The target was a DUF7352 domain-containing protein from Puppervirus, possibly just one domain of the full protein. Its binding site was a set of strands and neighboring loops, where exposed backbone ran alongside leucines, prolines and several charged side chains.

Target sequence: MSNVILKYRALIAYDMPILSPGGRIVRWLSAAIQEPELPKLVTLWAEVEEEPQDAPGSAPDVTVLGRFTGAPLLGNEGAHIATVTSGGHTWHLFSPRDPEYHFVDPYRPSDSFRPTGFHKP

Starting sequence of the 89-residue minibinder: SEEEYLEEMLKVYKEAIRKTDIDKNSVFILNGRPEGVRVIVSVFRDKKGDLVADLKIERLDEKVSDDEIQKIAARILEELNEELEKVEQ

In silico complex, binder last:
Amino acid sequence: MSNVILKYRALIAYDMPILSPGGRIVRWLSAAIQEPELPKLVTLWAEVEEEPQDAPGSAPDVTVLGRFTGAPLLGNEGAHIATVTSGGHTWHLFSPRDPEYHFVDPYRPSDSFRPTGFHKP
Amino acid sequence: SEEEYLEEMLKVYKEAIRKTDIDKNSVFILNGRPEGVRVIVSVFRDKKGDLVADLKIERLDEKVSDDEIQKIAARILEELNEELEKVEQ
């Protein structure tokens, strides 16, 4: 059975966690700004392996990384997904190879090295 | 401030929900970092066609109490559910 393409809408940021209730994200295909009046909202498309209806929603979240033109890269960014212009800034979006890699957020430095999981039942 | 950040995220998502037709092929992600936590919300249509909001909160700062996490979760779910009810009407 073929995988499907799903659309994800998210706030563009340096660290963009994505929760995928429809199934496991196999790979990111592309991204674009579809709503120019909402410059922080990016659309991403992914190939997704759907979960059976009887085995709901336990696919792990994945992370997309955003980097401004001119910002230094950390070396963990992984595969490029797309480059988009948002709010007068150009963002380069990446799919990291290691989803457990700790990220530095230059706008939120106090939270980038303290991953503590909390799973609300 | 963390309250301003959360308000901005919710404002953007409410506007996106109002302007965009949500179908079974679309997932809206609210992702943000109010102080000390990471919030991930997906908004989508389930297989019955109902609008659903699914929430995950990760503690990033051990000083954030369980009570604070519950308050953040309750606020987000309340505001999104109110907006989703408007979309269905």

Every structure and outcome described here was predicted by a model, and none was checked by experiment.

In the starting complex, the binder's first strand paired with the target's backbone at Lys7 and Arg9. Its first helix lay against target Leu11, Leu38 and Leu41, while its second strand covered target Pro17, Leu19 and Pro21. Each round made two replacements in the parent sequence, meaning the best design up to that point, and was judged against it.

In round 1, with K47R and R59K, the complex was predicted to form about as readily as before. Binder Arg47 kept the lysine's contact with target Gln53 and added a hydrogen bond to the backbone of target Glu51. Position 59 had no lasting contact with either side chain. Both replacements preserved positive charge, and the extra hydrogen bond brought no evident benefit. The parent sequence stayed.

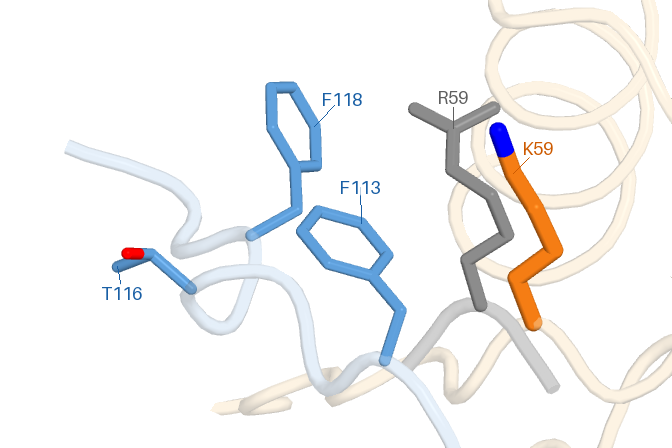
R59K near target Phe113, Thr116 and Phe118, with the old side chain gray, the new one orange and target residues blue. In every panel, a dashed line is a polar contact in that particular model; the text follows the consensus of the predictions, so the two can differ.

With T20V and D54N in round 2, the predicted affinity rose. Binder Val20 rested against target Arg9 as threonine had, and Asn54 grazed target Pro21 as well as Leu19. The binder shifted, and its Ile29 lost target Leu19. Trading a hydroxyl for a methyl may have suited the aliphatic stem of the arginine, and removing a charge may have suited the nonpolar leucine and proline, though the two effects could not be separated. This became the parent sequence.

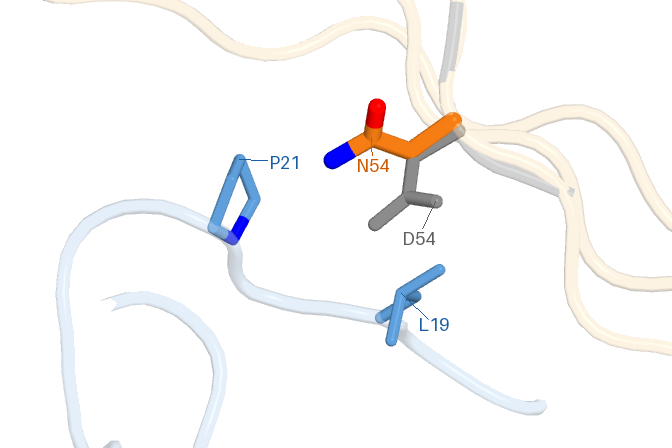
D54N beside target Leu19 and Pro21.

Round 3 tried N25L and V27E, and expected affinity declined steeply. The model found no reliable placement for the variant. In the parent, binder Asn25 and Val27 had formed backbone hydrogen bonds with target Lys7, and Val27 had also bonded to target Arg9 and nestled against Tyr8 and Pro21. Glutamate plausibly put a charge in a spot suited to a small, strand-favoring hydrophobe, although Leu25 may have contributed. Both were dropped.

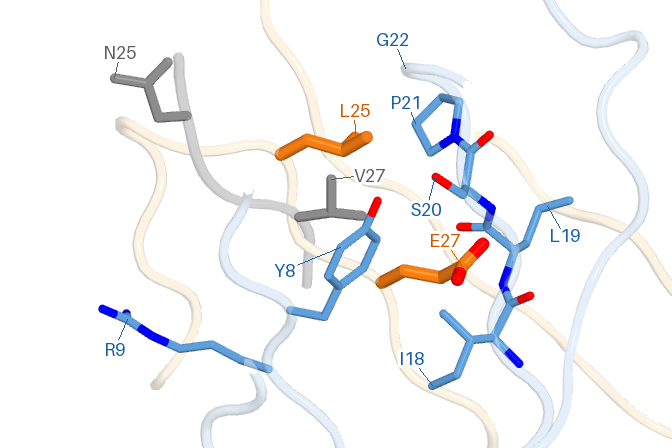
V27E and N25L overlaid on the parent's pose, near target Tyr8, Arg9 and Pro21.

After K19R and R38L in round 4, the binder was predicted to hold the target far more loosely, with no dependable binding geometry. Binder Lys19 had lain against target Leu38, while Arg38 had formed a salt bridge with target Asp15 and touched Pro17 and His102. K19R conserved charge, so the likelier cause was the leucine, which could not pair with an aspartate. The pair was discarded.

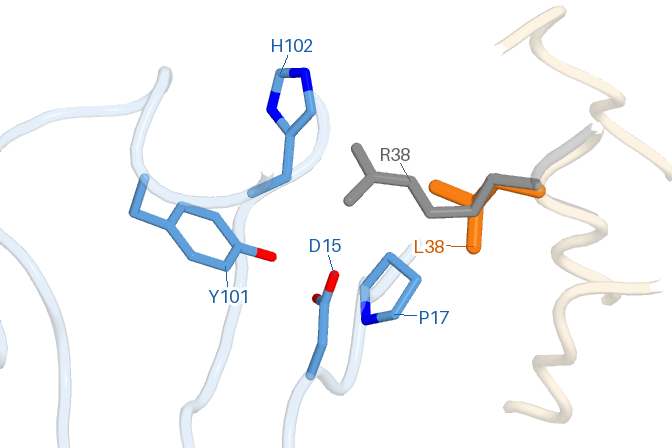
R38L overlaid on the parent's pose, near target Asp15, Pro17 and His102.

The computed effect of R38E and S42E in round 5 was strongly detrimental, and the binder's position was again uncertain. Glu38 would have set a negative charge opposite target Asp15, the arginine's former partner. Glu42 would have brought another to target Leu19 and Pro21, where the small serine had fitted. Either mismatch could have been enough, and neither replacement was kept.

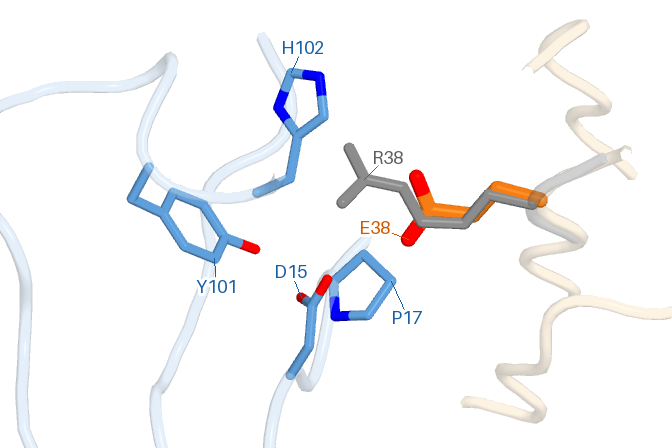
R38E overlaid on the parent's pose, near target Asp15, Pro17 and His102.

With N31Q and N54F in round 6, the complex was expected to form less readily. Binder Gln31 stayed on target Pro17 and gained a hydrogen bond to the backbone of Asp15. Phe54 reached much further than asparagine, to target Leu19, Ser20, Pro56, Gly57 and Ser112. However, binder Val27 and Ser42 lost target Pro21, and Ile29 lost target Tyr8. The ring may have won its contacts by displacing the central strands. The parent sequence was retained.

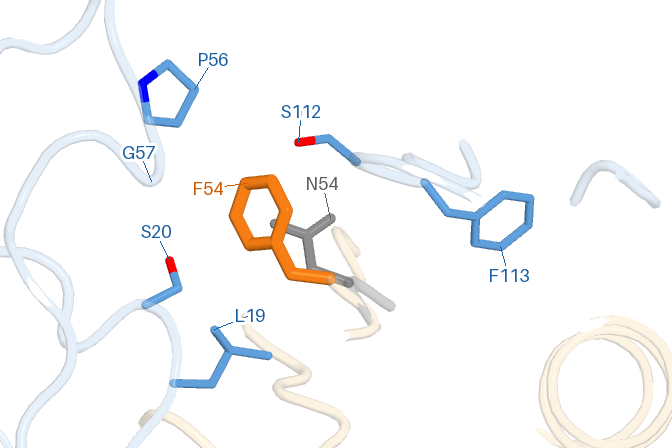
N54F among target Leu19, Ser20, Pro56 and Ser112, with the old binder overlaid on the new pose.

With N25L and E58D in round 7, predicted affinity fell sharply, and no trustworthy complex emerged. Binder Glu58 had sat near target Asp61, and aspartate preserved that like charge. Binder Asn25 had bonded to target Lys7 through its backbone, which leucine could in principle also do. Since round 3 shared N25L, asparagine may have been supporting the loop shape needed for that bond. The variant was set aside.

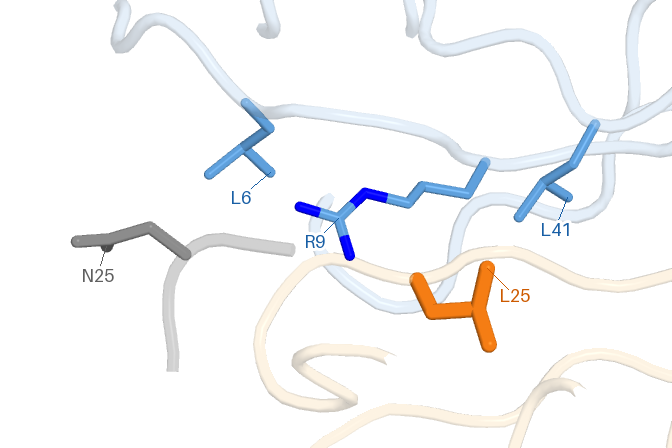
N25L overlaid on the parent's pose, near target Leu6, Arg9 and Leu41.

Round 8 paired N25Y with D61H and brought a large decline in modelled affinity. Binder Tyr25 only brushed target Lys7, without the backbone hydrogen bond, and binder position 61 had no persistent contact before or after. New hydrogen bonds formed to target Leu19 and Ser20, but binder Ser26, Val27 and Ile29 lost their packing against target Lys7, Pro21 and Tyr8, respectively. This reinforced the inference that Asn25 helped seat the first strand, and the parent sequence stood.

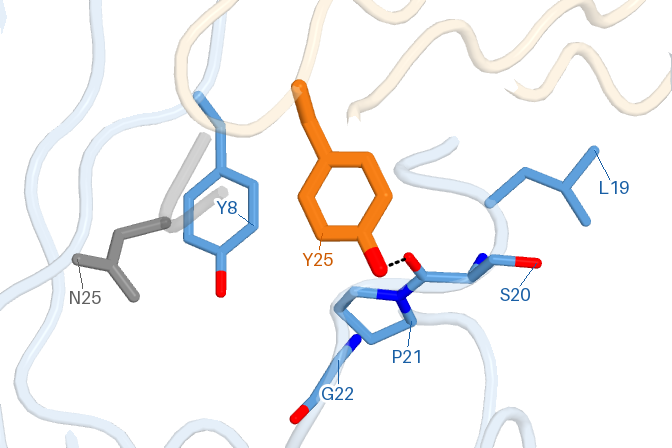
N25Y near target Tyr8, Leu19 and Pro21, with the old binder overlaid on the new pose.

After F28L and P34A in round 9, the binder was predicted to hold the target much more tightly. Binder Leu28 touched target Arg9 and Leu41 just as phenylalanine had, and position 34 remained off the interface. As the binder resettled, Ile29 and Lys56 gained target Leu19 and Leu30 gained target Leu11, while Ile29 lost target Tyr8 and Arg33 lost its salt bridge to target Asp15. The contacts did not readily explain so large a gain. A slimmer side chain at 28, or a backbone freed of proline, may have eased the strand's fit. Both replacements were carried forward.

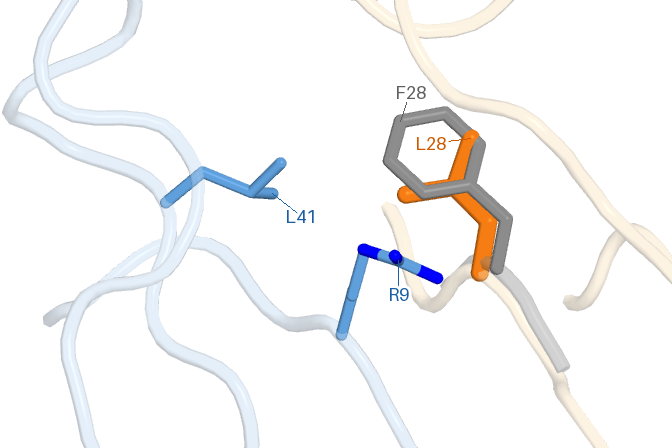
F28L beside target Arg9 and Leu41.

The predicted effect of M9S and E58R in round 10 was detrimental. Binder Ser9 grazed target Leu11, where methionine had made no regular contact, and neither residue at 58 engaged the target consistently. Binder Val20 gained target Glu35, but Leu30 lost target Leu11. The cause was unclear, although serine's low helix propensity could have unsettled the first helix. Neither was adopted.

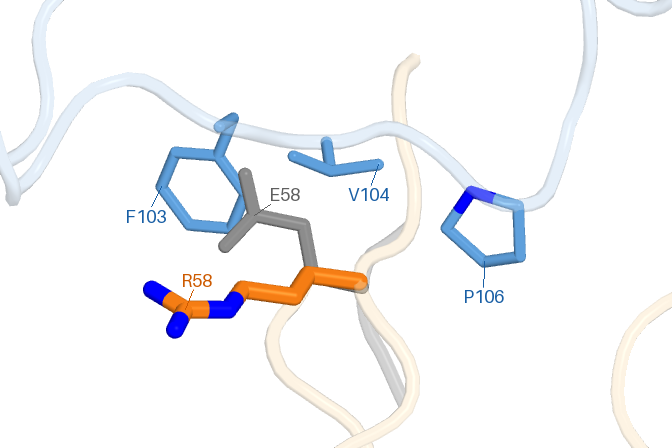
E58R near target Phe103, Val104 and Pro106, with the old binder overlaid on the new pose.

With I29M and L30R in round 11, the complex was predicted to form far less readily, and the binder could not be placed with confidence. Its Ile29 had joined a backbone hydrogen bond to target Arg9 with packing against Ala10, Ile18 and Leu19, while its Leu30 had covered target Leu11. A flexible methionine and a charged arginine were probably poor substitutes in this hydrophobic stretch. The parent sequence was unchanged.

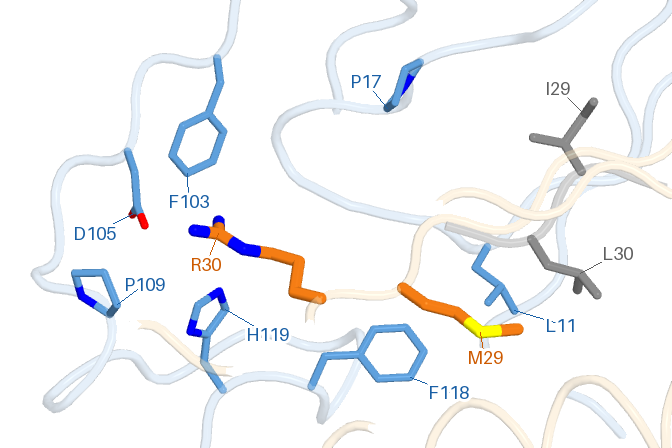
I29M and L30R overlaid on the parent's pose, near target Leu11, Pro17 and Phe103.

With V20F and R38W in round 12, computed affinity fell. Binder Phe20 extended beyond target Arg9 to Glu35, Leu38 and Leu41. Binder Trp38 kept the arginine's contact with target Phe103 but gave up the salt bridge to Asp15. Elsewhere, binder Ile29 and Leu30 lost target Leu19 and Leu11. As in rounds 4 and 5, losing the positive charge at 38 was a plausible cause, though crowding by Phe20 was also possible. Both were rejected.

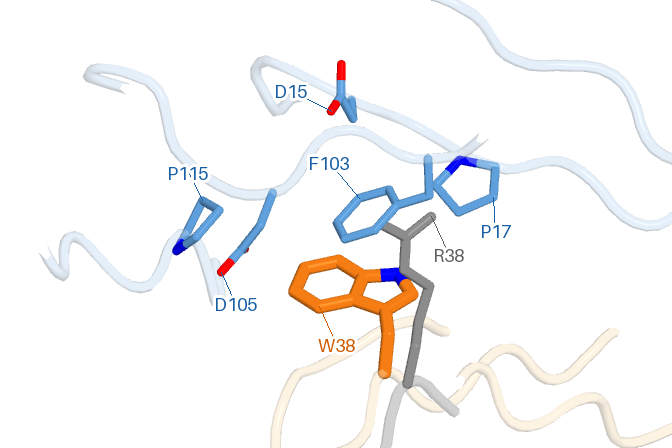
R38W near target Asp15, Pro17 and Phe103.

Round 13 introduced Y13F and E15Q, with no real departure from the parent's predicted affinity. Binder Phe13 sat more fully against target Leu11 than tyrosine had, while Gln15 retained only a glancing contact with target Leu38, where glutamate had packed. The two changes may have offset each other, or both may have mattered little. The parent sequence was kept.

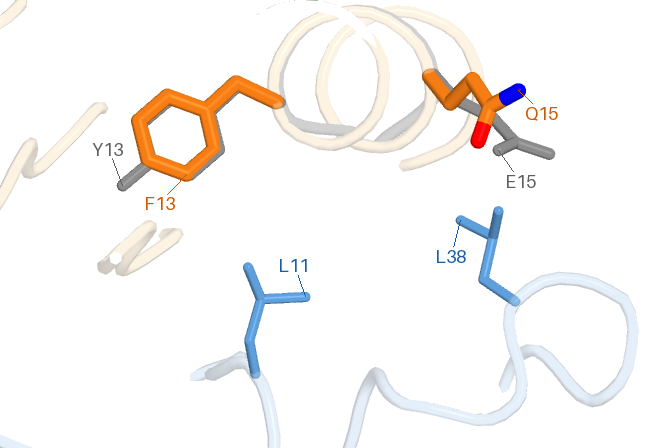
Y13F and E15Q beside target Leu11 and Leu38, with the old binder overlaid on the new pose.

After Y5E and E8K in round 14, the binder was expected to hold on about as tightly as its parent. Neither position engaged the target steadily, before or after. Binder Ala53 and Leu77 gained target Phe118, and Arg59 formed a salt bridge with target Asp111, while Lys47 lost target Gln53. These peripheral exchanges apparently counted for little, and the replacements were not retained.

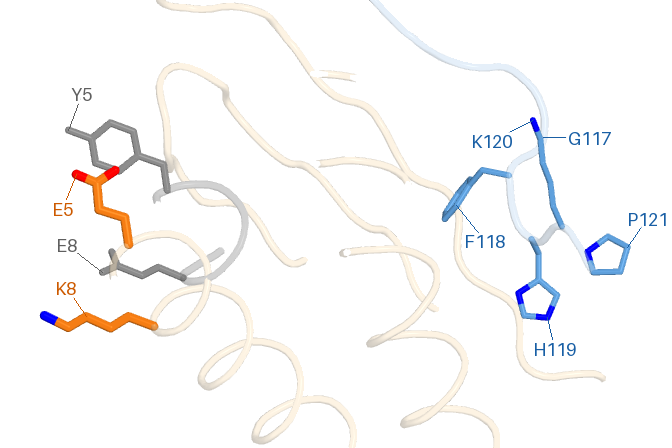
Y5E and E8K near target Phe118, His119 and Lys120.

The modelled effect of I29L and S42A in round 15 was severely detrimental, leaving no credible arrangement of the complex. Binder Ile29 and Ser42 had both touched target Leu19. Leucine is as hydrophobic as isoleucine but branches further from the backbone, so it may have supported the strand less well or fitted poorly against target Ala10 and Ile18. This round alone could not clear Ala42, and the pair was dropped.

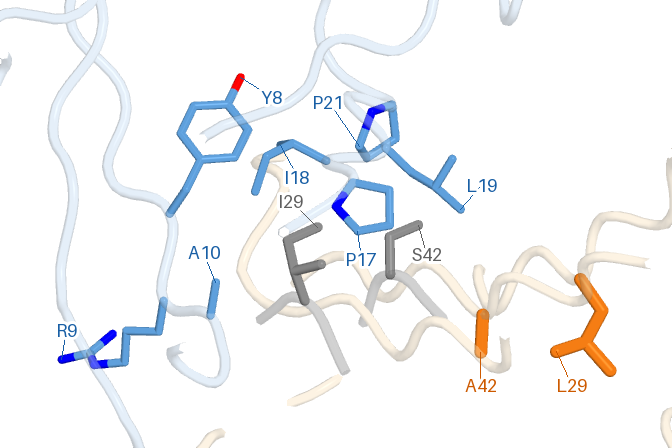
I29L and S42A overlaid on the parent's pose, near target Ala10, Ile18 and Leu19.

With Y5D and N31Q in round 16, the complex was predicted to form as readily as the parent's. Binder position 5 stayed clear of the target, and Gln31 lay on target Pro17 as asparagine had. This tolerance of the longer amide pointed to Phe54 as the likelier problem in round 6, although the parent had changed since then. Neither replacement went forward.

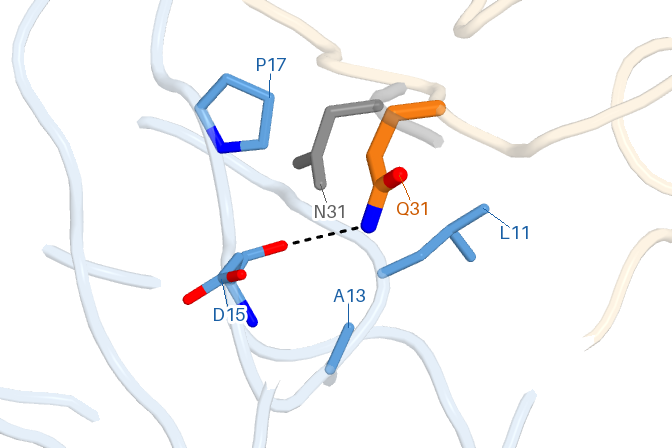
N31Q near target Leu11, Asp15 and Pro17.

With S42A and L55M in round 17, predicted affinity rose. Binder Ala42 kept the serine's contact with target Leu19, plausibly a better match without the hydroxyl, and position 55 had no stable contact as leucine or methionine. Binder Ile40 and Lys56 gained target Phe103, while Asn31 eased off target Pro17. Credit could not be divided, but the tolerance of Ala42 implicated Leu29 in round 15. This variant became the parent sequence.

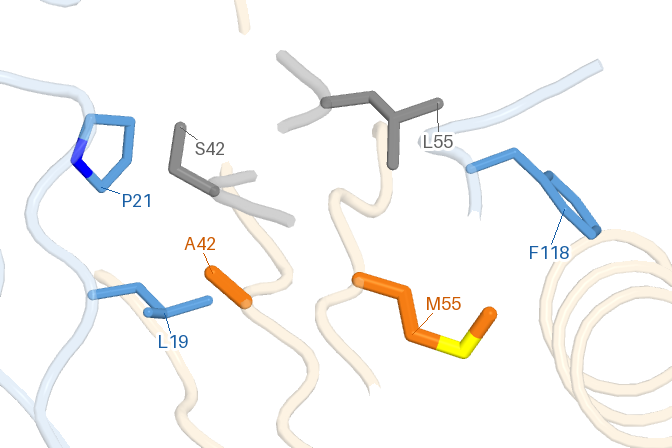
S42A and L55M near target Leu19, Pro21 and Phe118.

Round 18 tested N31I and E62P, and expected affinity declined. Binder Ile31 pressed against target Met16 and Pro17, where asparagine had only skimmed Leu11, Asp15 and Pro17. Position 62 stayed out of contact. Meanwhile, binder Val12, Leu28 and Ile40 lost target Leu11, Leu41 and Phe103, respectively, which new contacts with target Phe118 apparently failed to offset. Either the branched side chain or the rigid proline could have caused the shift, and both were discarded.

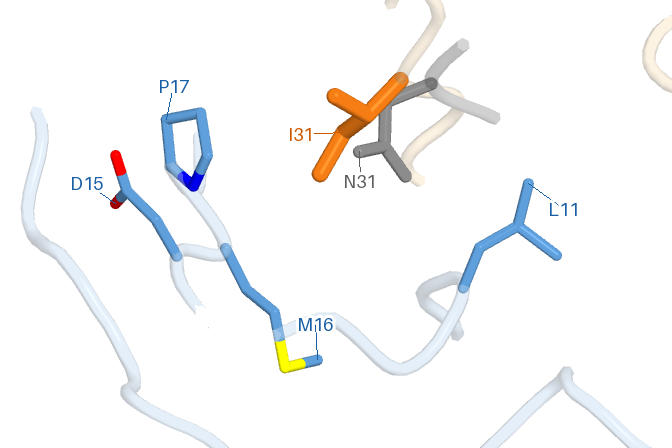
N31I near target Asp15, Met16 and Pro17.

After E15Y and L77Y in round 19, the binder was predicted to hold the target more loosely. Binder Tyr15 took over the glutamate's contact with target Leu38, and Tyr77 reached target Phe113, whereas leucine had lacked a regular partner. Binder Asn31 regained target Pro17, but Lys19 lost target Leu38, perhaps displaced by the nearby ring. The contacts gave no firm explanation, and the parent sequence stayed.

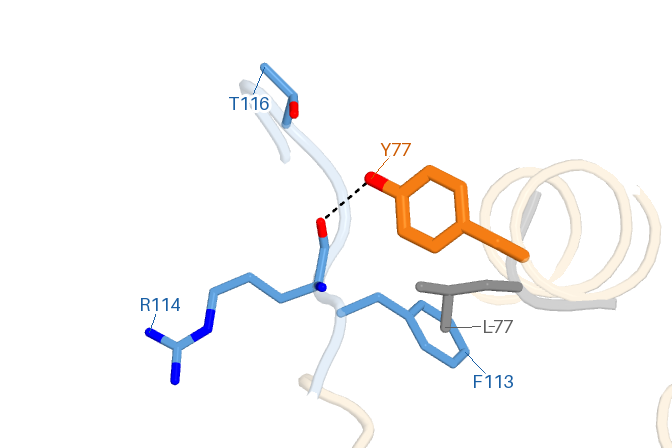
L77Y near target Phe113, Arg114 and Thr116, with the old binder overlaid on the new pose.

The best design overall came from round 17 and carried T20V, F28L, P34A, S42A, D54N and L55M. It was predicted to bind far better than the starting design, with a confidently modelled interface.

Final sequence: SEEEYLEEMLKVYKEAIRKVDIDKNSVLILNGRAEGVRVIVAVFRDKKGDLVANMKIERLDEKVSDDEIQKIAARILEELNEELEKVEQ

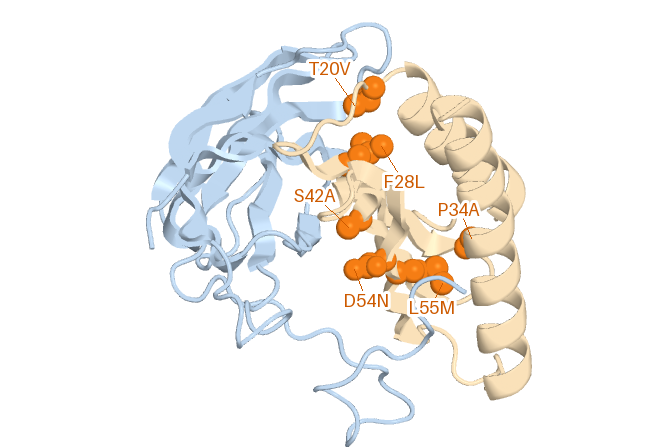
The final complex, with the target pale blue, the binder pale orange and the side chains that differ from the start as orange spheres.

For this target, the predictions favored a binder strand paired with the backbone of target Lys7 and Arg9. That strand did best with asparagine leading into it at 25, valine at 27 against target Tyr8 and Pro21, leucine at 28 against target Arg9 and Leu41, and isoleucine at 29 against target Ala10, Ile18 and Leu19. Around it, the favored binder had Arg38 opposite target Asp15, a compact Val20 on target Arg9, a small Ala42 on target Leu19, and Ile40 and Lys56 spanning target Leu19 and Phe103. Its first helix covered target Leu11 and Leu38, and uncharged amides suited positions 31 and 54.

Because replacements came in pairs, each preference remained an inference. The predictions argued against replacing binder Asn25, Ile29 or Arg38, against charges at 27, 30 or 42, and against large rings at 20 or 54. They gave little reward for extra contacts at the rim, especially when the central strands lost packing in exchange.